# Fitting a nanobody to a charged helical surface

A surface that mixes charged and greasy side chains poses an awkward chemical problem. A binder has to cover the nonpolar patches while offering partners to the charges it pulls away from water. The site here, on a nucleotidyltransferase family protein from Pseudomonadota, was mostly helical, with glutamate, aspartate and arginine beside isoleucine and valine.

Target sequence, possibly a single domain: MRPSEALSLHRQEIREIVERHNARNPRVFGSVVHGDDTEDSDLDLLVDPIDGKTSLISLVRIKRDLEVVLGVRTDVLTPMSLHERYRQDVLQEAAPV

Starting nanobody (VHH): EVQLVESGGGLVQPGGSLRLSCAASGFTISDVISIGWVRRAPGKGEELVARLYPKIDLTSYADSVKGRFTISADISKNTAYLQMNSLRVEDTAVYYCARGLRGGYRGRFGFDYWGQGTLVTVSS

Here is the predicted structure of the unmutated complex.
């Protein structure tokens, strides 16, 4: 299954999993947004941290639960974890879940 | 041999409640990626009304039933349930229990096995 297909089927679950693990504002970027994702593509997810609550463990838990539900590999990132050369372009292109 | 056997359907007045059961055999409910309820009203397509992901204890609902329906499972009885409250005439449908053994399956709603359904009729 392509990440774009998995996204369209499971938007509600993605939002709930992100909230359950103390993050907010889930967005997608990369091949899904560009319309060129394949069955070998990862789902690239961007979340915002919640001050004092979001940790590296939070992101790992989001990734694990999403991979169970979606059946596709998922990368979970924050704006500060993006390479600074591309950060603004990714933030500009990112689309809400 | 895998089986999903639905029960608990019937005739009920608007505002009433019913509880549907889905007895599973040939597999353990806690081993599936998801189990859910799909309904089909006369002359309409299928609507996924509720889904449970047993491995991560996550539920999801269609907007049309949110707040009124609750999906659950009793692992010791290997049975899933749909509690339907505040029933409306538009909830009239055949209700199917279905399971998805794996994530990423392309079958309808990601389900690879379906029961035969139980009829729910809501009428005054």
């Amino acid at each position: 299954m392509r990440p774009s297909e998995a996204l369209s089927l499971h938007r509600q679950e993605i939002r709930e999993i992100v909230e359950r693990h103390n993050a907010r504002n889930p967005r997608v970027f990369g091949s899904v947004v560009h319309g060129d994702d394949t069955e070998d593509s990862d789902l690239d997810l961007l979340v915002d941290p919640i001050d004092g609550k979001t940790s590296l463990i939070s992101l790992v838990r989001i990734k694990r639960d999403l991979e169970v539900v979606l059946g596709v590999r998922t990368d979970v990132l924050t704006p500060m974890s993006l390479h600074e050369r591309y950060r603004q372009d990714v933030l500009q292109e990112a689309a809400p879940v | 041999e895998v089986q999903l056997v639905e029960s608990g359907g019937g005739l009920v007045q608007p505002g009433g409640s019913l509880r549907l059961s889905c007895a599973a055999s040939g597999f353990t409910i806690s081993d599936v990626i998801s189990i859910g309820w799909v309904r089909r009203a006369p002359g309409k397509g299928e609507e996924l009304v509720a889904r449970l992901y047993p491995k991560i204890d996550l539920t999801s609902y269609a907007d049309s039933v949110k707040g009124r329906f609750t999906i659950s499972a009793d692992i010791s009885k290997n049975t899933a349930y749909l509690q339907m409250n505040s029933l409306r005439v538009e909830d009239t449908a055949v209700y199917y229990c279905a399971r998805g053994l794996r994530g990423g399956y392309r079958g309808r709603f990601g389900f690879d096995y379906w029961g035969q359904g139980t009829l729910v009729t809501v009428s005054s």

All structures and outcomes below were predicted by a model rather than measured, and real binding may differ. Residues are numbered sequentially along each chain, not by an antibody scheme, and CDR1 to CDR3 are the nanobody's variable loops. A script made each candidate by editing the incumbent, the best nanobody so far.

## 1. Gly103Arg and Gly104Ser

Both CDR3 glycines grazed the target, Gly103 at Val68 and Gly71, and Gly104 at Met1, Leu70 and Gly71. The predicted effect was negative, and the starting design remained the incumbent. The candidate could not be placed reliably, perhaps because the loop needed glycine's small size or backbone freedom.

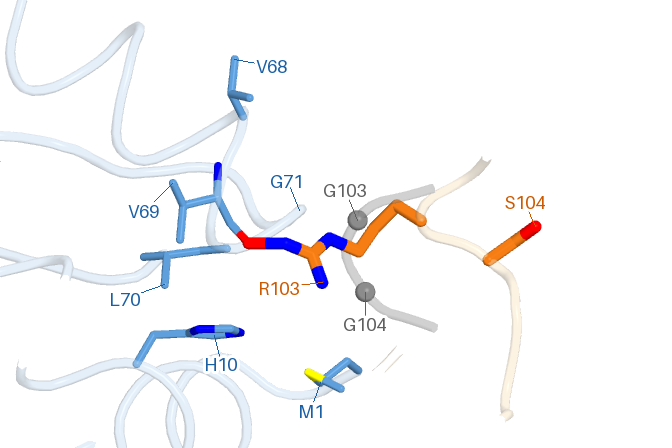
Gly103Arg and Gly104Ser near target Met1, Val68, Leu70 and Gly71, with old side chains gray, new ones orange and target residues blue. The close-ups each come from a single predicted structure, whose polar contacts are dashed; some don't hold up in repeat predictions, and the text doesn't count them.

## 2. Tyr53Lys and Gly103Met

Tyr53 in CDR2 hydrogen-bonded to target His10 and Glu13 and rested against Glu13 and Val69, while the binder's Gly103 made only glancing contact. These edits were expected to hurt badly. No dependable complex emerged. Lysine might seem a natural partner for glutamate, but it probably could not replace both a flat ring and a hydroxyl.

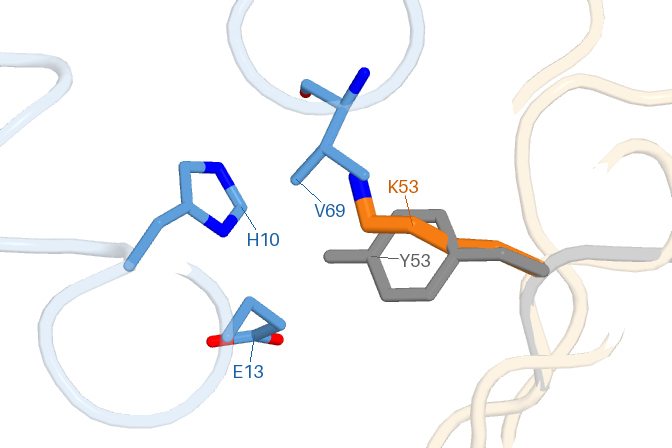
Tyr53Lys overlaid on the earlier pose, with target His10, Glu13 and Val69.

## 3. Tyr53Lys and Arg106Ser

The same tyrosine edit came with replacement of CDR3's Arg106, which formed salt bridges to target Glu5 and Glu39. Again the predicted effect was strongly negative, with no trustworthy binding geometry. Suspicion fell on the shared Tyr53Lys, although neither candidate isolated it.

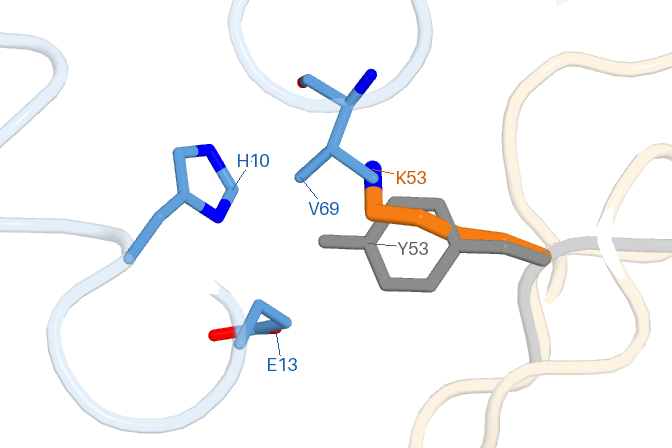
Tyr53Lys on the earlier pose, beside target His10, Glu13 and Val69.

## 4. Tyr53Asn and Leu58Asn

Within CDR2, Tyr53 lay against target Glu13 and Val69, and Leu58 against target Glu13 and Ile17. Replacing both was expected to hurt severely. The model found no convincing arrangement, plausibly because short, polar asparagines left too little nonpolar surface to cover the helices.

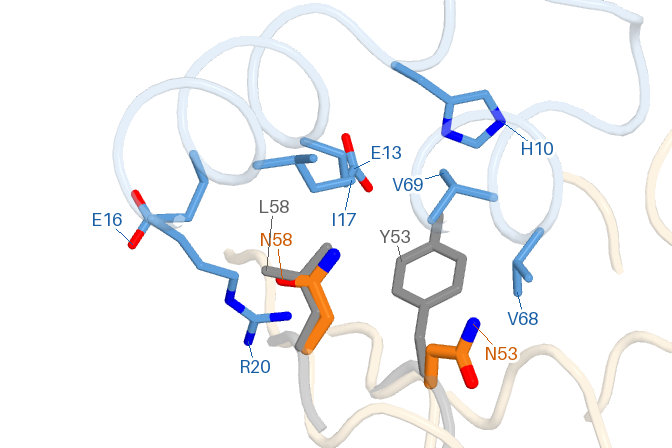
Tyr53Asn and Leu58Asn superimposed on the earlier pose, with target Glu13, Ile17 and Val69.

## 5. Asp57Ser and Arg106Asn

Asp57 in CDR2 used its backbone to hydrogen-bond to target Arg20, and the binder's Arg106 paired with target Glu5 and Glu39. The predicted effect was roughly neutral, so the incumbent stayed. Ser57 kept the backbone bond, while Asn106 lost the salt bridges and only brushed target Met1. Those bridges apparently added little, as is common for charge pairs exposed to water.

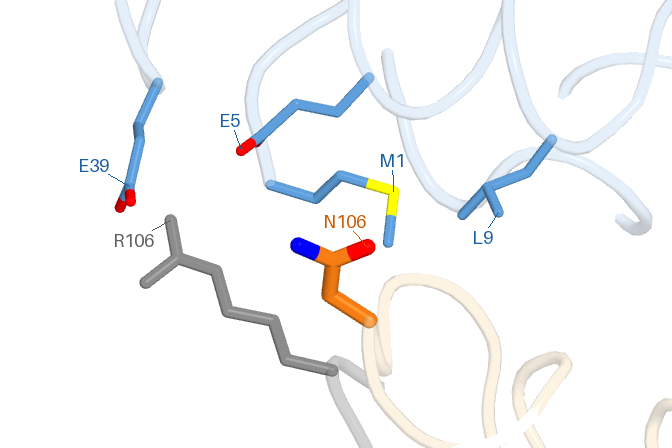
Arg106Asn with target Met1, Glu5, Leu9 and Glu39.

## 6. Tyr53Lys and Gly103Arg

This candidate put positive charges in place of Tyr53, the partner of target His10 and Glu13, and Gly103, which skimmed target Val68 and Gly71. A large negative effect was predicted, and the binder's placement was uncertain. Losing the ring was a likely cause, though the arginine may have contributed.

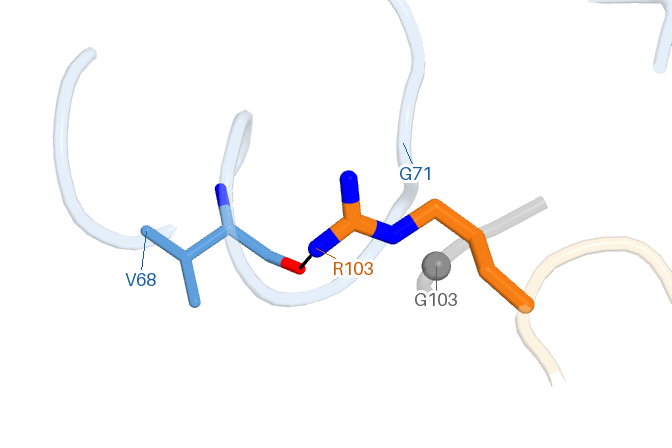
Gly103Arg beside target Val68 and Gly71.

## 7. Leu58Thr and Gly104Ala

The binder's Leu58 leaned on target Glu13 and Ile17, while its Gly104 sat at the fringe near target Met1. The pair was expected to hurt considerably. No reliable complex was available to explain why, but threonine's shorter reach or a stiffer CDR3 could have been responsible.

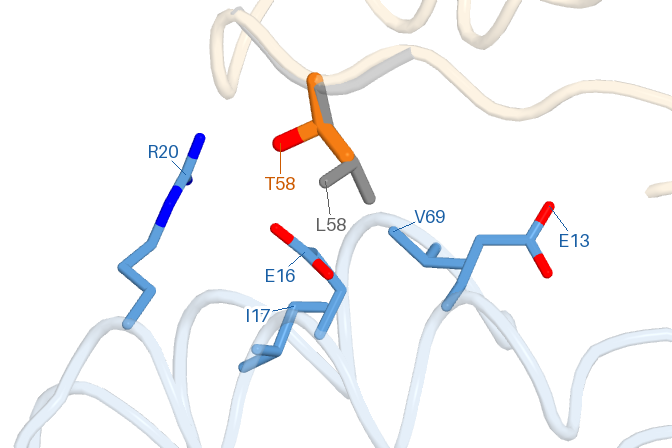
Leu58Thr laid onto the earlier pose, with target Glu13, Glu16, Ile17 and Arg20.

## 8. Ile56Met and Gly103Tyr

Ile56 in CDR2 nestled against target Asp65 and Val68, its backbone hydrogen-bonded to target Arg20. The binder's Gly103 lightly touched that same valine. The predicted effect was sharply negative, leaving no credible pose. Flexible methionine may have fitted less snugly than branched isoleucine, or tyrosine may have crowded the loop.

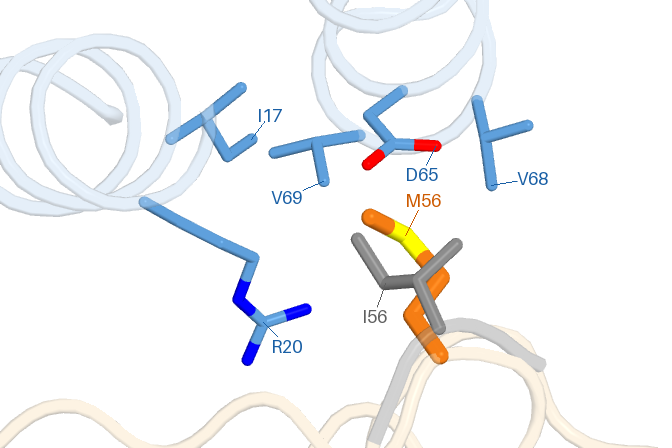
Ile56Met among target Ile17, Arg20, Asp65, Val68 and Val69.

## 9. Ile33Tyr and Arg51Lys

Ile33 in CDR1 just reached target Val68, and Arg51 in CDR2 made faint contact with target His10 and Glu13. Changing them was expected to hurt greatly. The model could not settle on a complex. Such light contacts did not explain the loss, though either residue might have supported the binding loops.

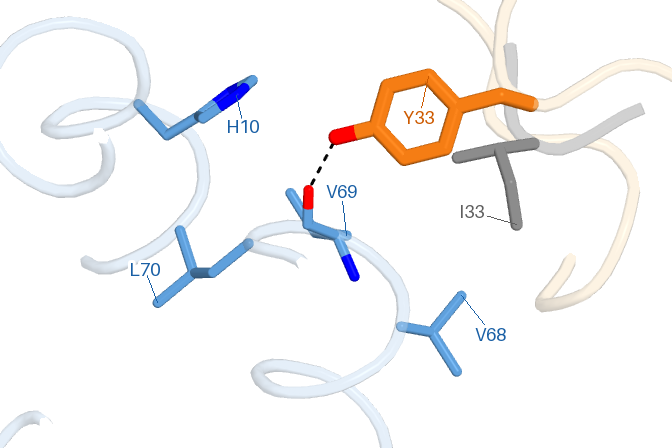
Ile33Tyr with target His10, Val68, Val69 and Leu70.

## 10. Leu58Phe and Leu101Gly

The binder's Leu58 covered target Glu13 and Ile17, whereas Leu101 in CDR3 had no consistent target contact. The predicted effect was positive, and both edits entered the incumbent.

Phe58 spread across target Glu13, Glu16, Ile17 and Arg20, and Gly101 stayed out of contact. In the binder's framework, Lys66 gained a salt bridge to target Glu16, while Tyr61 lost its backbone hydrogen bond to target Gln12. A broad ring plausibly suited this spot because even charged side chains have hydrocarbon stems to lie against, although the glycine's share was unknown.

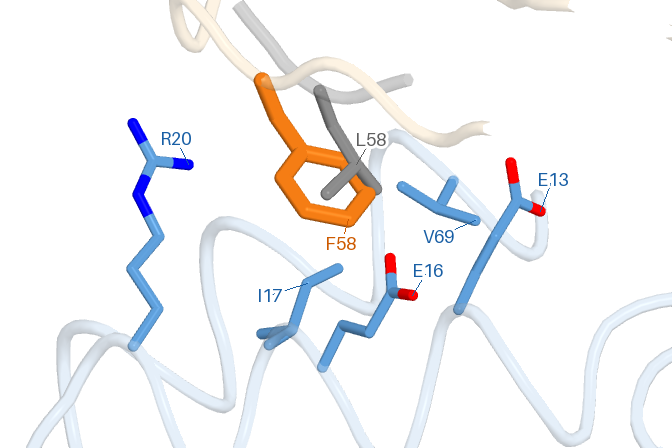
Leu58Phe with target Glu13, Glu16, Ile17 and Arg20.

## 11. Phe58Leu and Arg102Tyr

Here the ring spanning target Glu13 to Arg20 reverted to leucine, and CDR3's Arg102, which grazed target Gly71, became tyrosine. The combination was expected to hurt and was dropped. Leu58 reached the same residues as the ring, but the bridge from binder Lys66 to target Glu16 vanished, and Tyr102 found no lasting partner. Phenylalanine may have seated the binder better, though the second edit clouded the comparison.

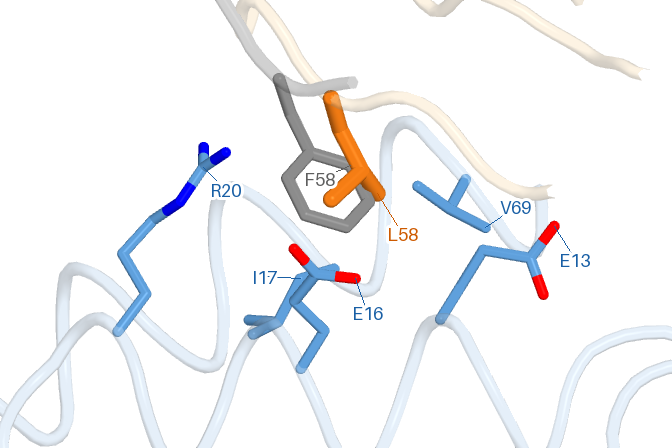
Phe58Leu beside target Glu13, Glu16, Ile17 and Arg20.

## 12. Ile33Leu and Tyr105Val

The binder's Ile33 brushed target Val68, and Tyr105 in CDR3 rested on target Met1 and Leu9. With a negative predicted effect, this candidate left the incumbent in place. Neither new side chain held a target contact. The cause could have been altered support beneath CDR1 or a poor fit for valine, and the pair could not distinguish them.

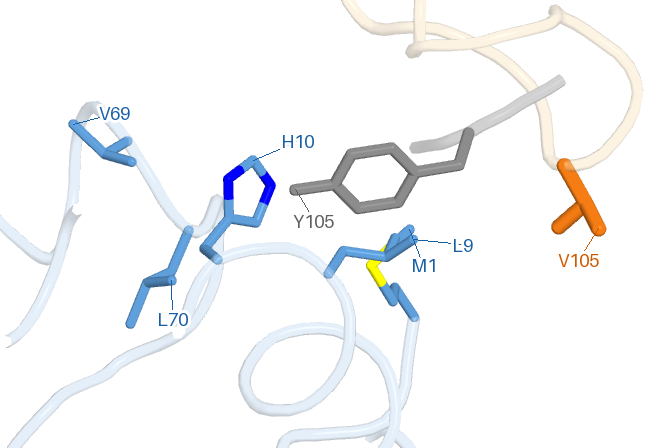
Tyr105Val near target Met1, Leu9 and His10.

## 13. Ile56Lys

A single edit replaced the isoleucine that lay against target Asp65 and Val68 and bonded through its backbone to target Arg20. It was expected to hurt badly, and no dependable pose remained. Despite the nearby aspartate, lysine probably sacrificed compact nonpolar packing while bringing positive charge close to the target's arginine.

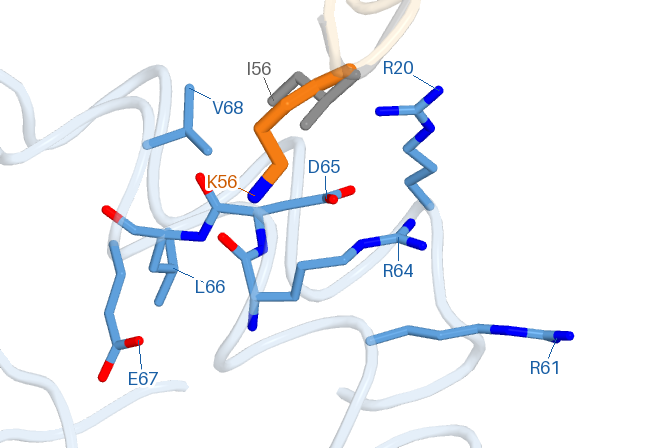
Ile56Lys overlaid on the earlier pose, with target Arg20, Arg61, Arg64, Asp65 and Val68.

## 14. Gly100Ala and Arg102Pro

In CDR3, Gly100 had no persistent target contact, and Arg102 only skimmed target Gly71. These edits were expected to help, and both were carried forward. Neither new residue engaged the target, but binder Tyr105 now lay against target Val69 and Leu70 and hydrogen-bonded to the backbone of that valine. Both substitutions restrict backbone motion, so they may have acted through the loop's shape.

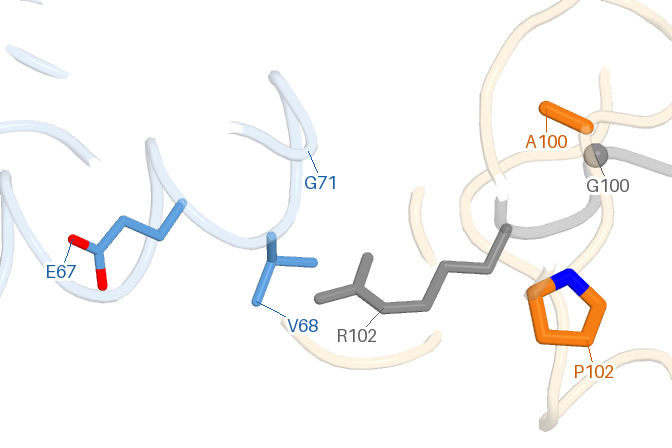
Gly100Ala and Arg102Pro with target Glu67, Val68 and Gly71.

## 15. Tyr53Asn and Gly110Trp

The binder's Tyr53 still engaged target His10, Glu13 and Val69, while Gly110 in CDR3 had no regular partner on the target. The predicted effect was heavily negative. The candidate could not be docked with confidence, consistent with a need for the tyrosine, though bulky tryptophan could also have disturbed CDR3.

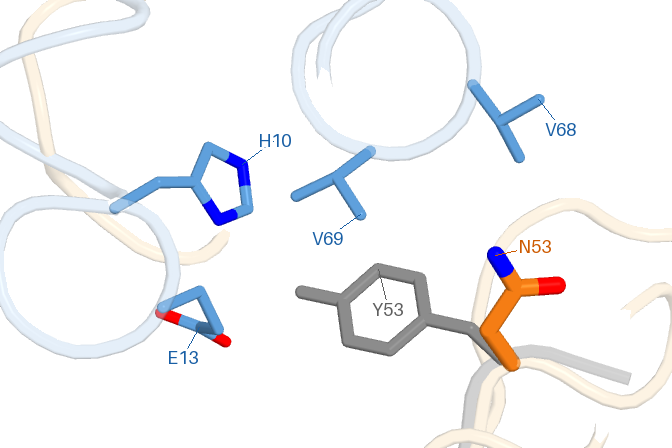
Tyr53Asn on the earlier pose, with target His10, Glu13, Val68 and Val69.

## 16. Tyr105Thr

In the incumbent, Tyr105 touched target Met1, His10, Val69 and Leu70 and hydrogen-bonded to the valine's backbone. Its replacement was expected to help, making this candidate the incumbent.

Thr105 merely brushed target Met1, so the contacts did not explain the gain. Perhaps a small polar residue sat more comfortably at this edge. Similarly sized valine had fared worse, but it lacked the hydroxyl, came with Ile33Leu and sat in an earlier version of the loop.

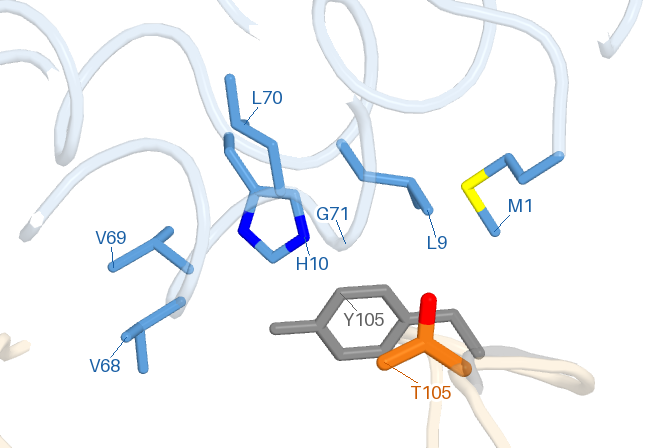
Tyr105Thr with target Met1, His10, Val69 and Leu70.

## 17. Tyr53Arg and Ile56Gln

The binder's Tyr53 hydrogen-bonded to target Glu13 and covered target Val69, while its Ile56 met target Arg20, Asp65 and Val68. A strongly negative effect was predicted, and the incumbent stood. No reliable complex formed in the model, probably because flexible polar side chains were poor substitutes over the target's valines.

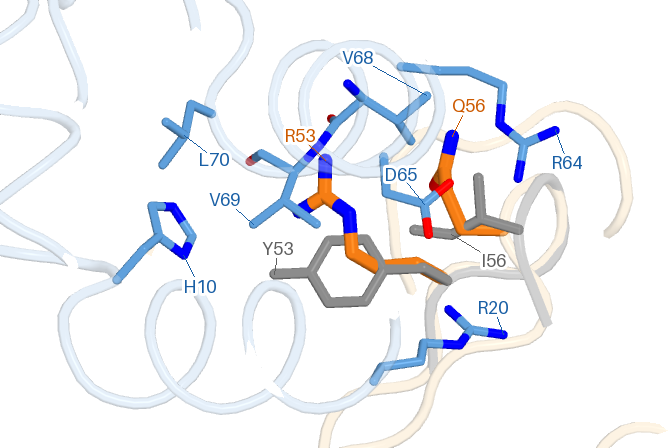
Tyr53Arg and Ile56Gln laid onto the earlier pose, with target Arg20, Asp65, Val68 and Val69.

## What this target wants from a binder

The best design was candidate 16, carrying Leu58Phe, Gly100Ala, Leu101Gly, Arg102Pro and Tyr105Thr. Their combined predicted effect was strongly positive relative to the start, although the modelled interface was only moderately confident.

Final sequence: EVQLVESGGGLVQPGGSLRLSCAASGFTISDVISIGWVRRAPGKGEELVARLYPKIDFTSYADSVKGRFTISADISKNTAYLQMNSLRVEDTAVYYCARAGPGGTRGRFGFDYWGQGTLVTVSS

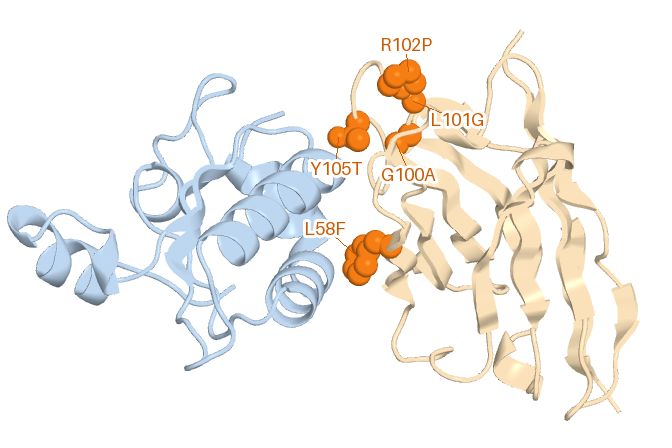
The whole final complex, with the target pale blue, the binder pale orange and side chains that differ from the start as orange spheres.

The predictions favored an interface carried by CDR2. Tyrosine at binder position 53 supplied a hydrogen bond to target Glu13 and a ring over target Val69. Branched, nonpolar isoleucine at 56 fitted against target Asp65 and Val68, and phenylalanine at 58 lay along the helix around target Ile17.

Polar partners surrounded that core. Binder Arg51 and Ser60 met target Glu13 with a salt bridge and a hydrogen bond, respectively, and framework Lys66 paired with target Glu16. The binder's backbone at 56 and 57 held target Arg20, with either aspartate or serine serving at 57.

In CDR3, the predictions seemed to favor loop shape over extensive contact: alanine, glycine and proline at 100 to 102, and a small polar threonine at 105. The salt bridges from 106 looked dispensable. The clearest thing to avoid was lysine at 56. Evidence from paired edits also argued against replacing Tyr53, putting small polar residues at 58, enlarging Gly103 or Gly104, and disturbing Ile33 or Arg51.